# Mutating a nanobody against the UPF0235 protein DD637_06395

The target is the UPF0235 protein DD637_06395 from the PVC group.

Target sequence: MADWLAETPEGVVVAVKARPRSSRAGLDGFFDGAVKVRVRCAPVDGKANKELVETLADAFGLPKSAVVFVSGETSKTKRLLLRGVSAARVRSVVGC

Starting nanobody, numbered sequentially along the chain: QVQLVESGGGLVQPGGSLRLSCAASGFALSTRHTYWVRQAPGKGPEWLSHMNPSGSSIKYTDSVKGRFTISRDNAKNTLYLQMNSLKPDDTAVYYCVARMYGDINRLYWGQGTQVTVSS

The predicted pose of the binder on its target:
């Protein structure tokens, strides 16, 4: 089983690594067991985490409320639940 | 202060039953999405069941359908997992999980309770 992706009855949990202070926000591929995500914000005061939620929501065509932090808010590797999407959809959007 | 406290784990023989409890404090379970998740040694977490706030929508992963039942007692503010026909593969730490709302939504995890199924 791939550690970066877990199916749940409500959606899919993904492992993510944020790249803060980027010139643009967006998905940045897959590397080292995680989806790489660029965010513009500095990693302070939860701003990067809020932008991460918005960036993932936009990438998957979801409302922000459908993106839920599972764990790792203060860690390099974060896990987020994407509600209402399939594992196949996630693999397609991420490109792996 | 928000708290989720699981109990009811233990050692049971194959084919046996256990009922796990998750006592919540600091919020009402009837206002939250809730989950049961287990983690076996050397494996990633397995998301077993989901219940919506009203209790009208309940879902299970295939590996436990027909054997496990999620339920809730709103007066006691307690979530349950009835586990029947237990198998050695059900051995794991079982976590009660609730969705919390804020600037970002997040999951809150209990400390877990150990279930061991062995002859």
């Amino acid at each position: 089983m791939a550690d970066w992706l877990a199916e749940t009855p409500e959606g899919v949990v993904v492992a993510v690594k944020a790249r803060p202070r980027s010139s643009r926000a967006g998905l940045d591929g897959f590397f080292d067991g995680a989806v790489k995500v660029r965010v513009r914000c500095a990693p302070v005061d939860g701003k990067a985490n809020k932008e991460l939620v918005e960036t993932l929501a936009d990438a998957f065509g979801l409302p922000k409320s459908a993106v839920v932090f599972v764990s790792g808010e203060t860690s390099k590797t974060k896990r987020l639940l994407l509600r209402g999407v399939s594992a196949a959809r996630v693999r397609s959007v991420v490109g792996c | 202060q928000v708290q989720l406290v699981e109990s009811g784990g233990g050692l049971v023989q194959p084919g046996g039953s256990l009922r796990l409890s998750c006592a919540a404090s600091g919020f009402a379970l009837s206002t939250r999405h809730t989950y049961w998740v287990r983690q076996a040694p050397g494996k990633g977490p397995e998301w077993l069941s989901h219940m919506n706030p009203s209790g009208s929508s309940i879902k299970y992963t295939d590996s436990v359908k027909g054997r496990f039942t999620i339920s809730r007692d709103n007066a006691k503010n307690t979530l349950y997992l009835q586990m029947n026909s237990l198998k050695p593969d059900d051995t794991a730490v079982y976590y009660c999980v609730a969705r919390m709302y804020g600037d970002i939504n997040r999951l809150y995890w209990g400390q877990g309770t150990q279930v061991t199924v062995s002859s």

All structures and binding effects described here are computational predictions, and none has been measured.

## 1. N105->P and L107->N

The first variant mutates two CDR3 residues, N105->P and L107->N. Both original residues form backbone hydrogen bonds with F69 in a target strand and lie against its neighbour V68, and L107 also reaches V70. Provided these mutations are present, the binder's hold on the target is predicted to loosen greatly. No reliable binding mode emerges. Proline lacks a backbone amide hydrogen and may disrupt the pairing with the strand, while asparagine is a polar partner for two valines. The starting nanobody remains the working design.

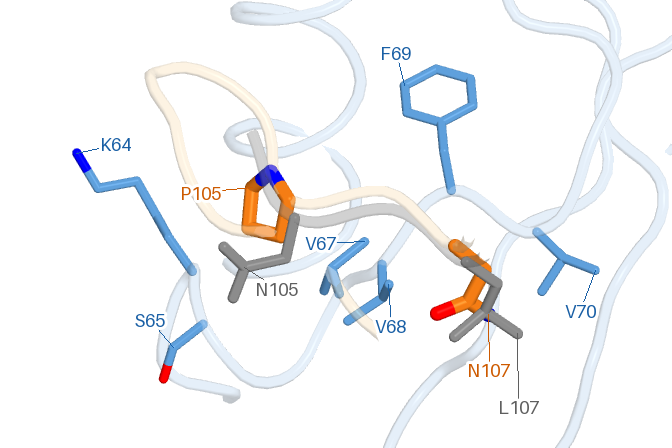
N105->P and L107->N beside target V68, F69 and V70, with old side chains in gray, new ones in orange and target residues in blue. Here and below, any dashes link polar atoms that lie close in one sampled model; the text follows the consensus of the predictions, so the two can differ.

## 2. I104->D and L107->I

In CDR3, I104->D replaces a residue lodged between the target's helix (K50, V53) and F69, and L107->I alters the side chain covering V68 and V70. In the prediction, the pair appears to impair binding severely and is dropped. The complex is too uncertain to assign contacts. Aspartate would put a charge into a largely hydrophobic site, which could account for the loss whether or not isoleucine is tolerated at 107.

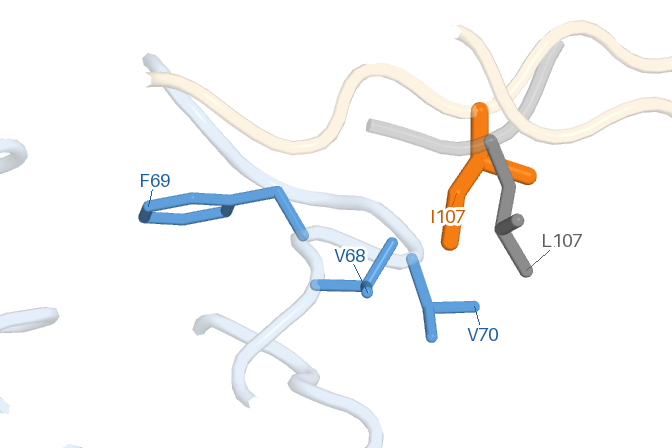
L107->I overlaid on the working design's pose, with target V68, F69 and V70.

## 3. N105->R and R106->K

N105->R lengthens a residue paired with the target strand, and R106->K changes its neighbour, which rests on target F69 and forms a salt bridge with E73. The double substitution sharply reduces predicted affinity and is not kept. No dependable placement is found. Since lysine preserves the positive charge, the bulky arginine at 105 is the likelier cause, though neither mutation is tested alone.

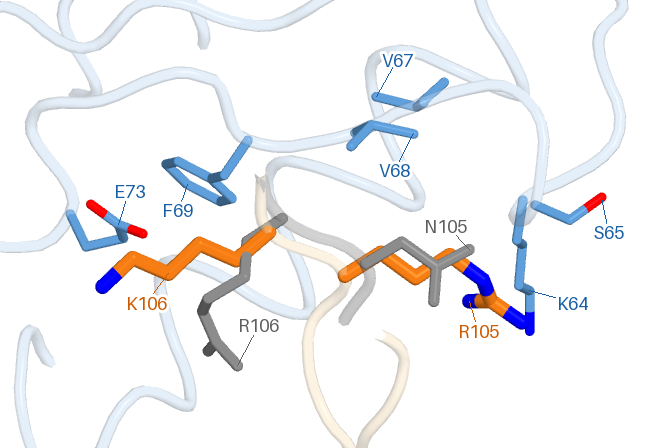
N105->R and R106->K near target V68, F69 and E73.

## 4. N105->D and L107->F

N105->D and L107->F again change the two binder residues that hydrogen-bond to the backbone of target F69. Against the target, they make for a much worse predicted binder, and the working design stands. The model settles on no clear complex. A charge beside V68 may be costly, or the rigid ring may fit the valines less well than leucine does.

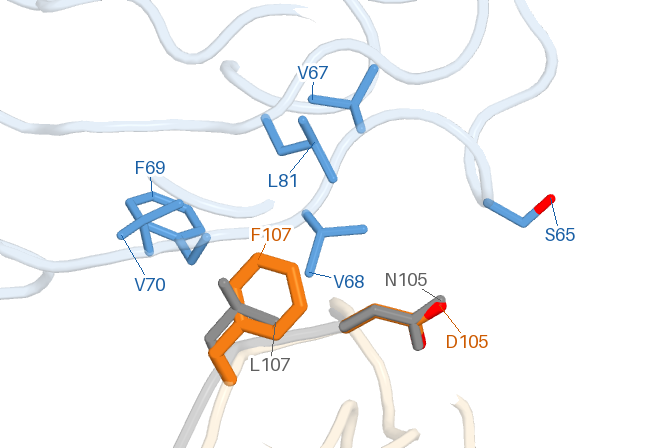
N105->D and L107->F along target V68, F69 and V70.

## 5. H33->R and H50->T

H33->R replaces a CDR1 residue that only grazes target E10 and R83, while H50->T shortens a CDR2 residue lying against E10. With both present, the binder's hold is expected to stay about the same, and neither is adopted. R33 forms a salt bridge with E10 but approaches the like charge of R83. T50 gives up the E10 contact and merely brushes P9. The gain and the costs plausibly cancel.

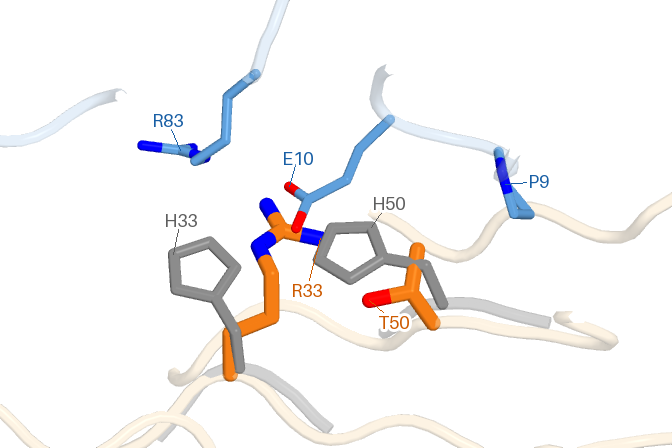
H33->R and H50->T near target P9, E10 and R83.

## 6. I104->Y and R106->N

I104->Y enlarges the residue touching target K50, V53 and F69, and R106->N removes the binder's charged partner for E73. The modelled pair appears to impair binding, so it is set aside. Y104 keeps the old contacts, reaches E73 and hydrogen-bonds to N49. N106 still touches F69, but its salt bridge to E73 becomes a hydrogen bond. Broader contact evidently need not help: the ring may be too large for the site, or the weaker link to E73 may go uncompensated.

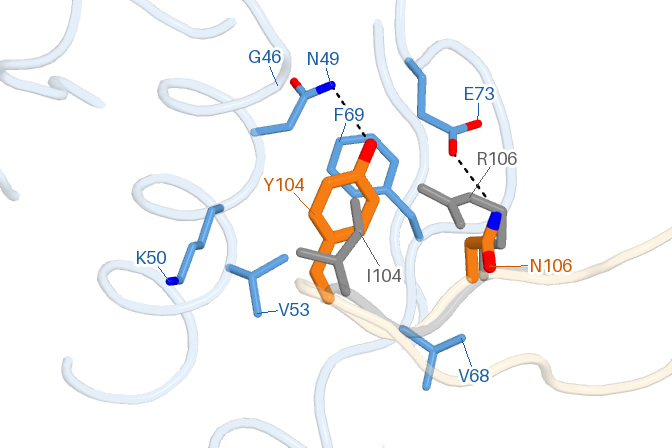
I104->Y and R106->N among target N49, K50, V53, F69 and E73.

## 7. R99->N and L107->R

The binder's R99, in CDR3, forms a salt bridge with target E10 and lies against V68 and the similarly charged R83. This variant combines R99->N with L107->R, over V68 and V70. The substitutions greatly reduce computed affinity and are discarded. With no trustworthy structure to inspect, a reasonable inference is that both withdraw nonpolar cover from the valines, since asparagine is short and arginine brings a charge.

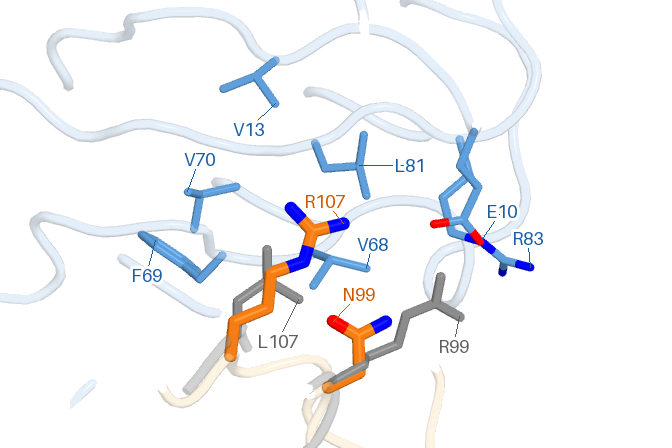
R99->N and L107->R overlaid on the working design's pose, with target E10, V68, V70 and R83.

## 8. Y35->W and K59->L

Y35->W alters a CDR1 residue that lies against target E10 and hydrogen-bonds to it, and K59->L alters a CDR2 residue resting on P9. Together they make for a far worse binder in the prediction, and neither is retained. The nanobody cannot be placed with any certainty. Tryptophan lacks the tyrosine hydroxyl and needs more room, which may disturb the fit to this target loop, although K59->L could also contribute.

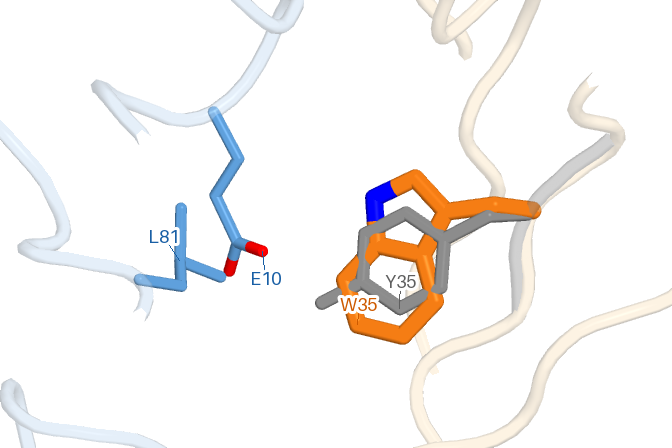
Y35->W overlaid on the working design's pose, with target E10 and L81.

## 9. M100->D and D103->E

M100->D and D103->E change CDR3 residues that make no consistent contact with the target. Provided both are present, the predicted hold loosens drastically, and the working design is unchanged. No well-defined complex results, and the original contacts do not explain why. A new charge at 100 might alter the shape of CDR3 itself.

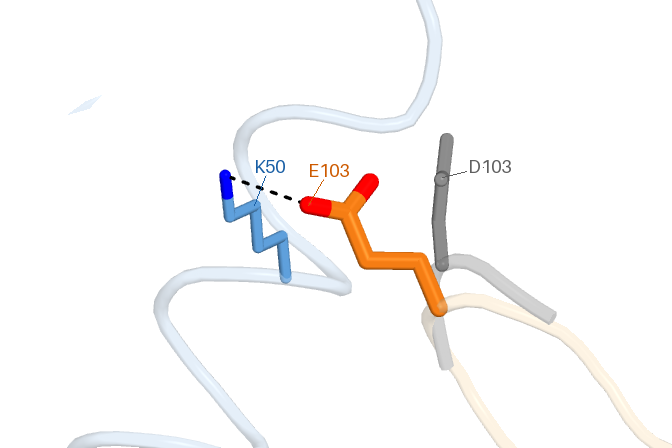
D103->E near target K50.

## 10. K59->L and I104->L

K59->L, over target P9, is now paired with I104->L, at the site formed by K50, V53 and F69. The combination appears to impair predicted binding badly and is not carried forward. The binding mode is again unresolved. K59->L is common to this variant and variant 8, which casts suspicion on it, but leucine at 104 also lacks the β-branch that may suit that site.

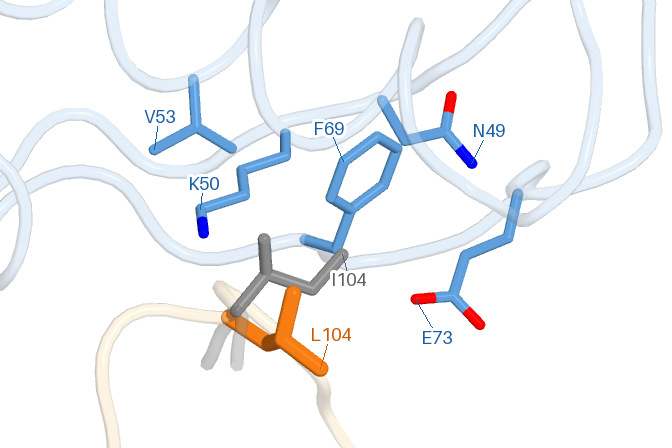
I104->L overlaid on the working design's pose, with target K50, V53 and F69.

## 11. H33->Y and R106->W

H33->Y changes the binder residue at the fringe of target E10 and R83, and R106->W changes the one that touches F69 and pairs with E73. The double substitution enhances predicted affinity, and this variant becomes the working design. Y33 remains peripheral, W106 lies against F69 without the salt bridge, and the binder's H50 gains contact with P9. Aromatic contact with F69 may make up for the lost charge pair, though the two mutations cannot be credited separately.

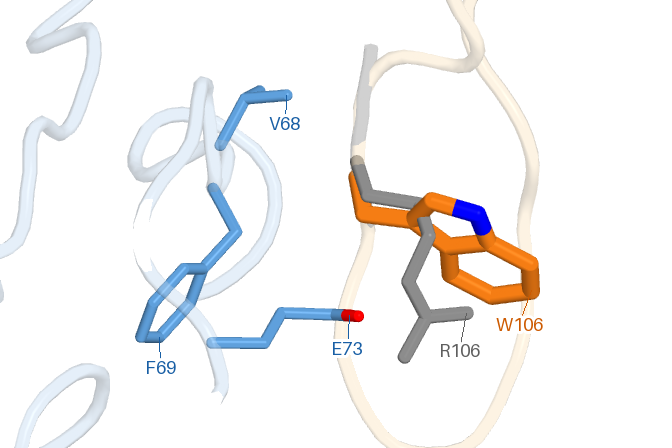
R106->W beside target V68, F69 and E73.

## 12. H50->Y and R99->Y

H50->Y replaces the residue now touching target P9 and E10, while R99->Y replaces the one contacting E10, V68 and R83. Against the target, these make for a much worse computed binder, and both are left behind. No credible complex is obtained. Tyrosine at 99 may be too rigid for a space that a flexible chain fills. The loss of the E10 salt bridge is another candidate, as is the change at 50.

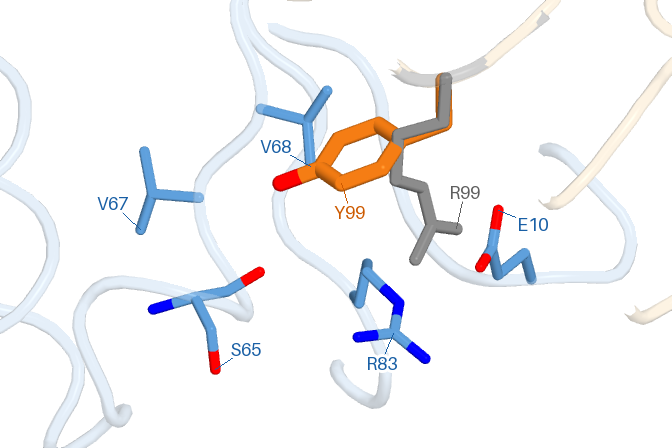
R99->Y overlaid on the working design's pose, with target E10, V68 and R83.

## 13. Y33->D and I104->V

Y33->D puts an acid at a position in faint contact with target E10 and R83, and I104->V trims the side chain against K50, V53 and F69. With these mutations, the hold is predicted to tighten, and both enter the working design. D33 forms a salt bridge with R83 despite the nearby E10, and V104 keeps the contacts of isoleucine. Elsewhere in the binder, Y35 reaches target L81, H50 leaves P9, and R99 trades its E10 salt bridge for a hydrogen bond to the S65 backbone. The new charge pair is a plausible source of the gain, but the smaller valine may also help.

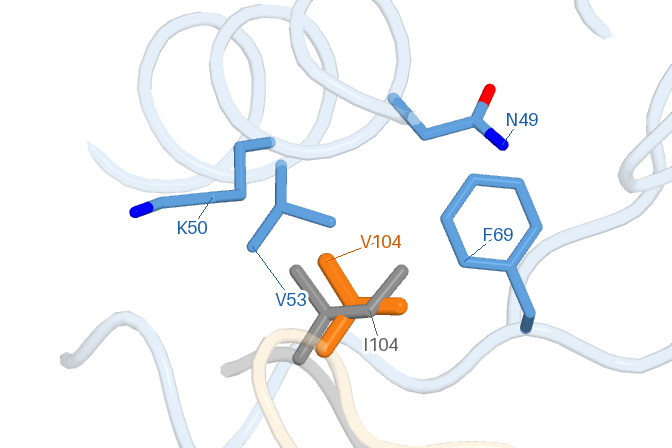
I104->V against target K50, V53 and F69.

## 14. R99->M and W106->R

R99->M removes the charge from a residue that touches target V68, bonds to the S65 backbone and sits close to R83. W106->R returns the residue on F69 to its original identity. The substitutions enhance modelled affinity, and the working design takes both. M99 keeps the V68 and R83 contacts, the binder's N105 takes over the bond to S65, and R106 regains the E73 salt bridge while leaving F69. Methionine probably offers arginine's length and flexibility without repelling R83, although its share of the gain is not isolated.

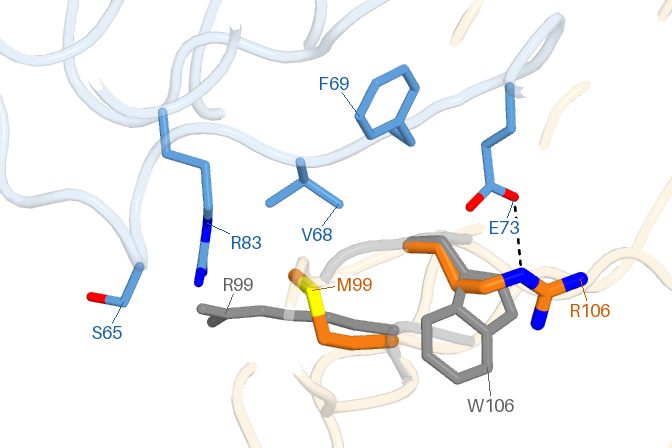
R99->M and W106->R with target S65, V68, F69, E73 and R83.

## 15. N105->D and L107->K

N105->D changes a residue now contacting target S65, V68 and F69, and L107->K changes the leucine over V68 and V70. Provided they are present, the hold is expected to loosen markedly, so neither is kept. The prediction yields no reliable arrangement. Both mutations bring charge onto a hydrophobic strand, and aspartate cannot donate a side-chain hydrogen bond as asparagine can.

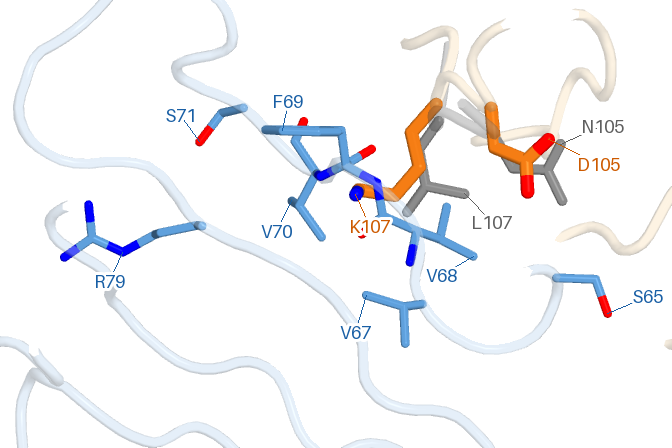
N105->D and L107->K overlaid on the working design's pose, with target S65, V68, F69 and V70.

## 16. H50->W and D103->E

H50->W enlarges the residue against target E10, and D103->E lengthens one that has no stable target contact. The pair appears to have essentially no effect on predicted binding and is not adopted. W50 still lies against E10, and E103 forms a salt bridge with target K50, perhaps too exposed to add much. That E103 is tolerated here suggests that M100->D was the more damaging mutation in variant 9.

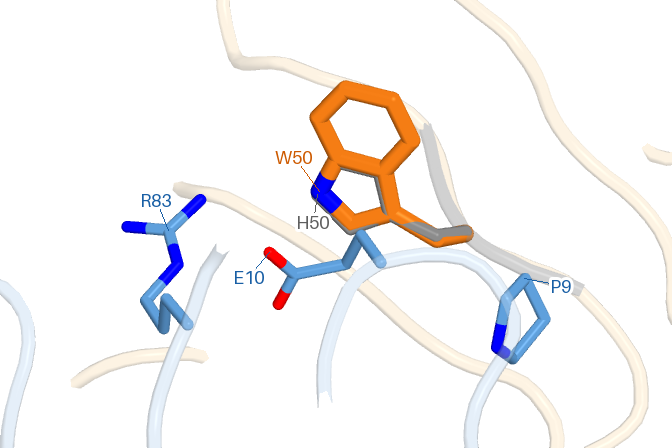
H50->W near target P9, E10 and R83.

## The final design and what the target favors

The best design is variant 14, which differs from the start by H33->D, R99->M and I104->V. It is predicted to bind far better, with a confidently modelled interface.

Final sequence: QVQLVESGGGLVQPGGSLRLSCAASGFALSTRDTYWVRQAPGKGPEWLSHMNPSGSSIKYTDSVKGRFTISRDNAKNTLYLQMNSLKPDDTAVYYCVAMMYGDVNRLYWGQGTQVTVSS

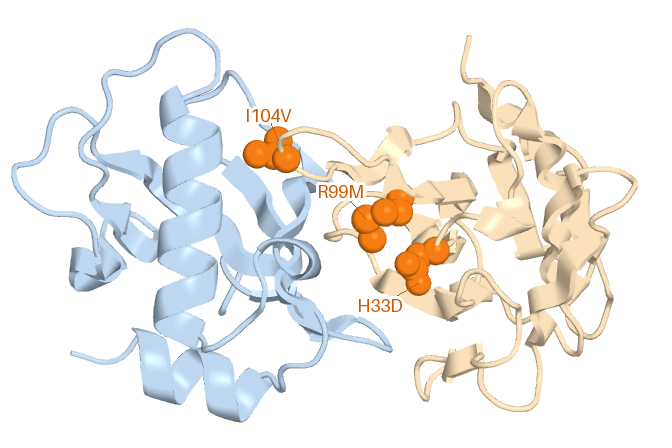
The final complex, with the target in pale blue, the binder in pale orange and side chains that differ from the start as orange spheres.

The predictions favor a binder that pairs with the target strand from V68 to V70 and covers its hydrophobic side chains. The binder's N105 and L107 supply the backbone hydrogen bonds to F69, while framework W47 and W109 flank V70. Every variant that changes 105 or 107 fares far worse, though always with a second mutation, so asparagine and leucine are the safest choices.

Position 104 favors a compact, β-branched hydrophobic residue against target K50, V53 and F69. Position 106 accepts either arginine for E73 or tryptophan for F69. Around target R83, the favored arrangement is an acid at 33 and a flexible, uncharged chain at 99. Y35 and K59, which meet the target's E10 and P9, are best preserved, whereas position 50 seems more permissive.

The predictions argue against proline or added charge along the paired strand, aspartate at 100 or 104, and tyrosine at 99 or 104. They also suggest that an extra salt bridge or a larger contact surface does not by itself make a better binder.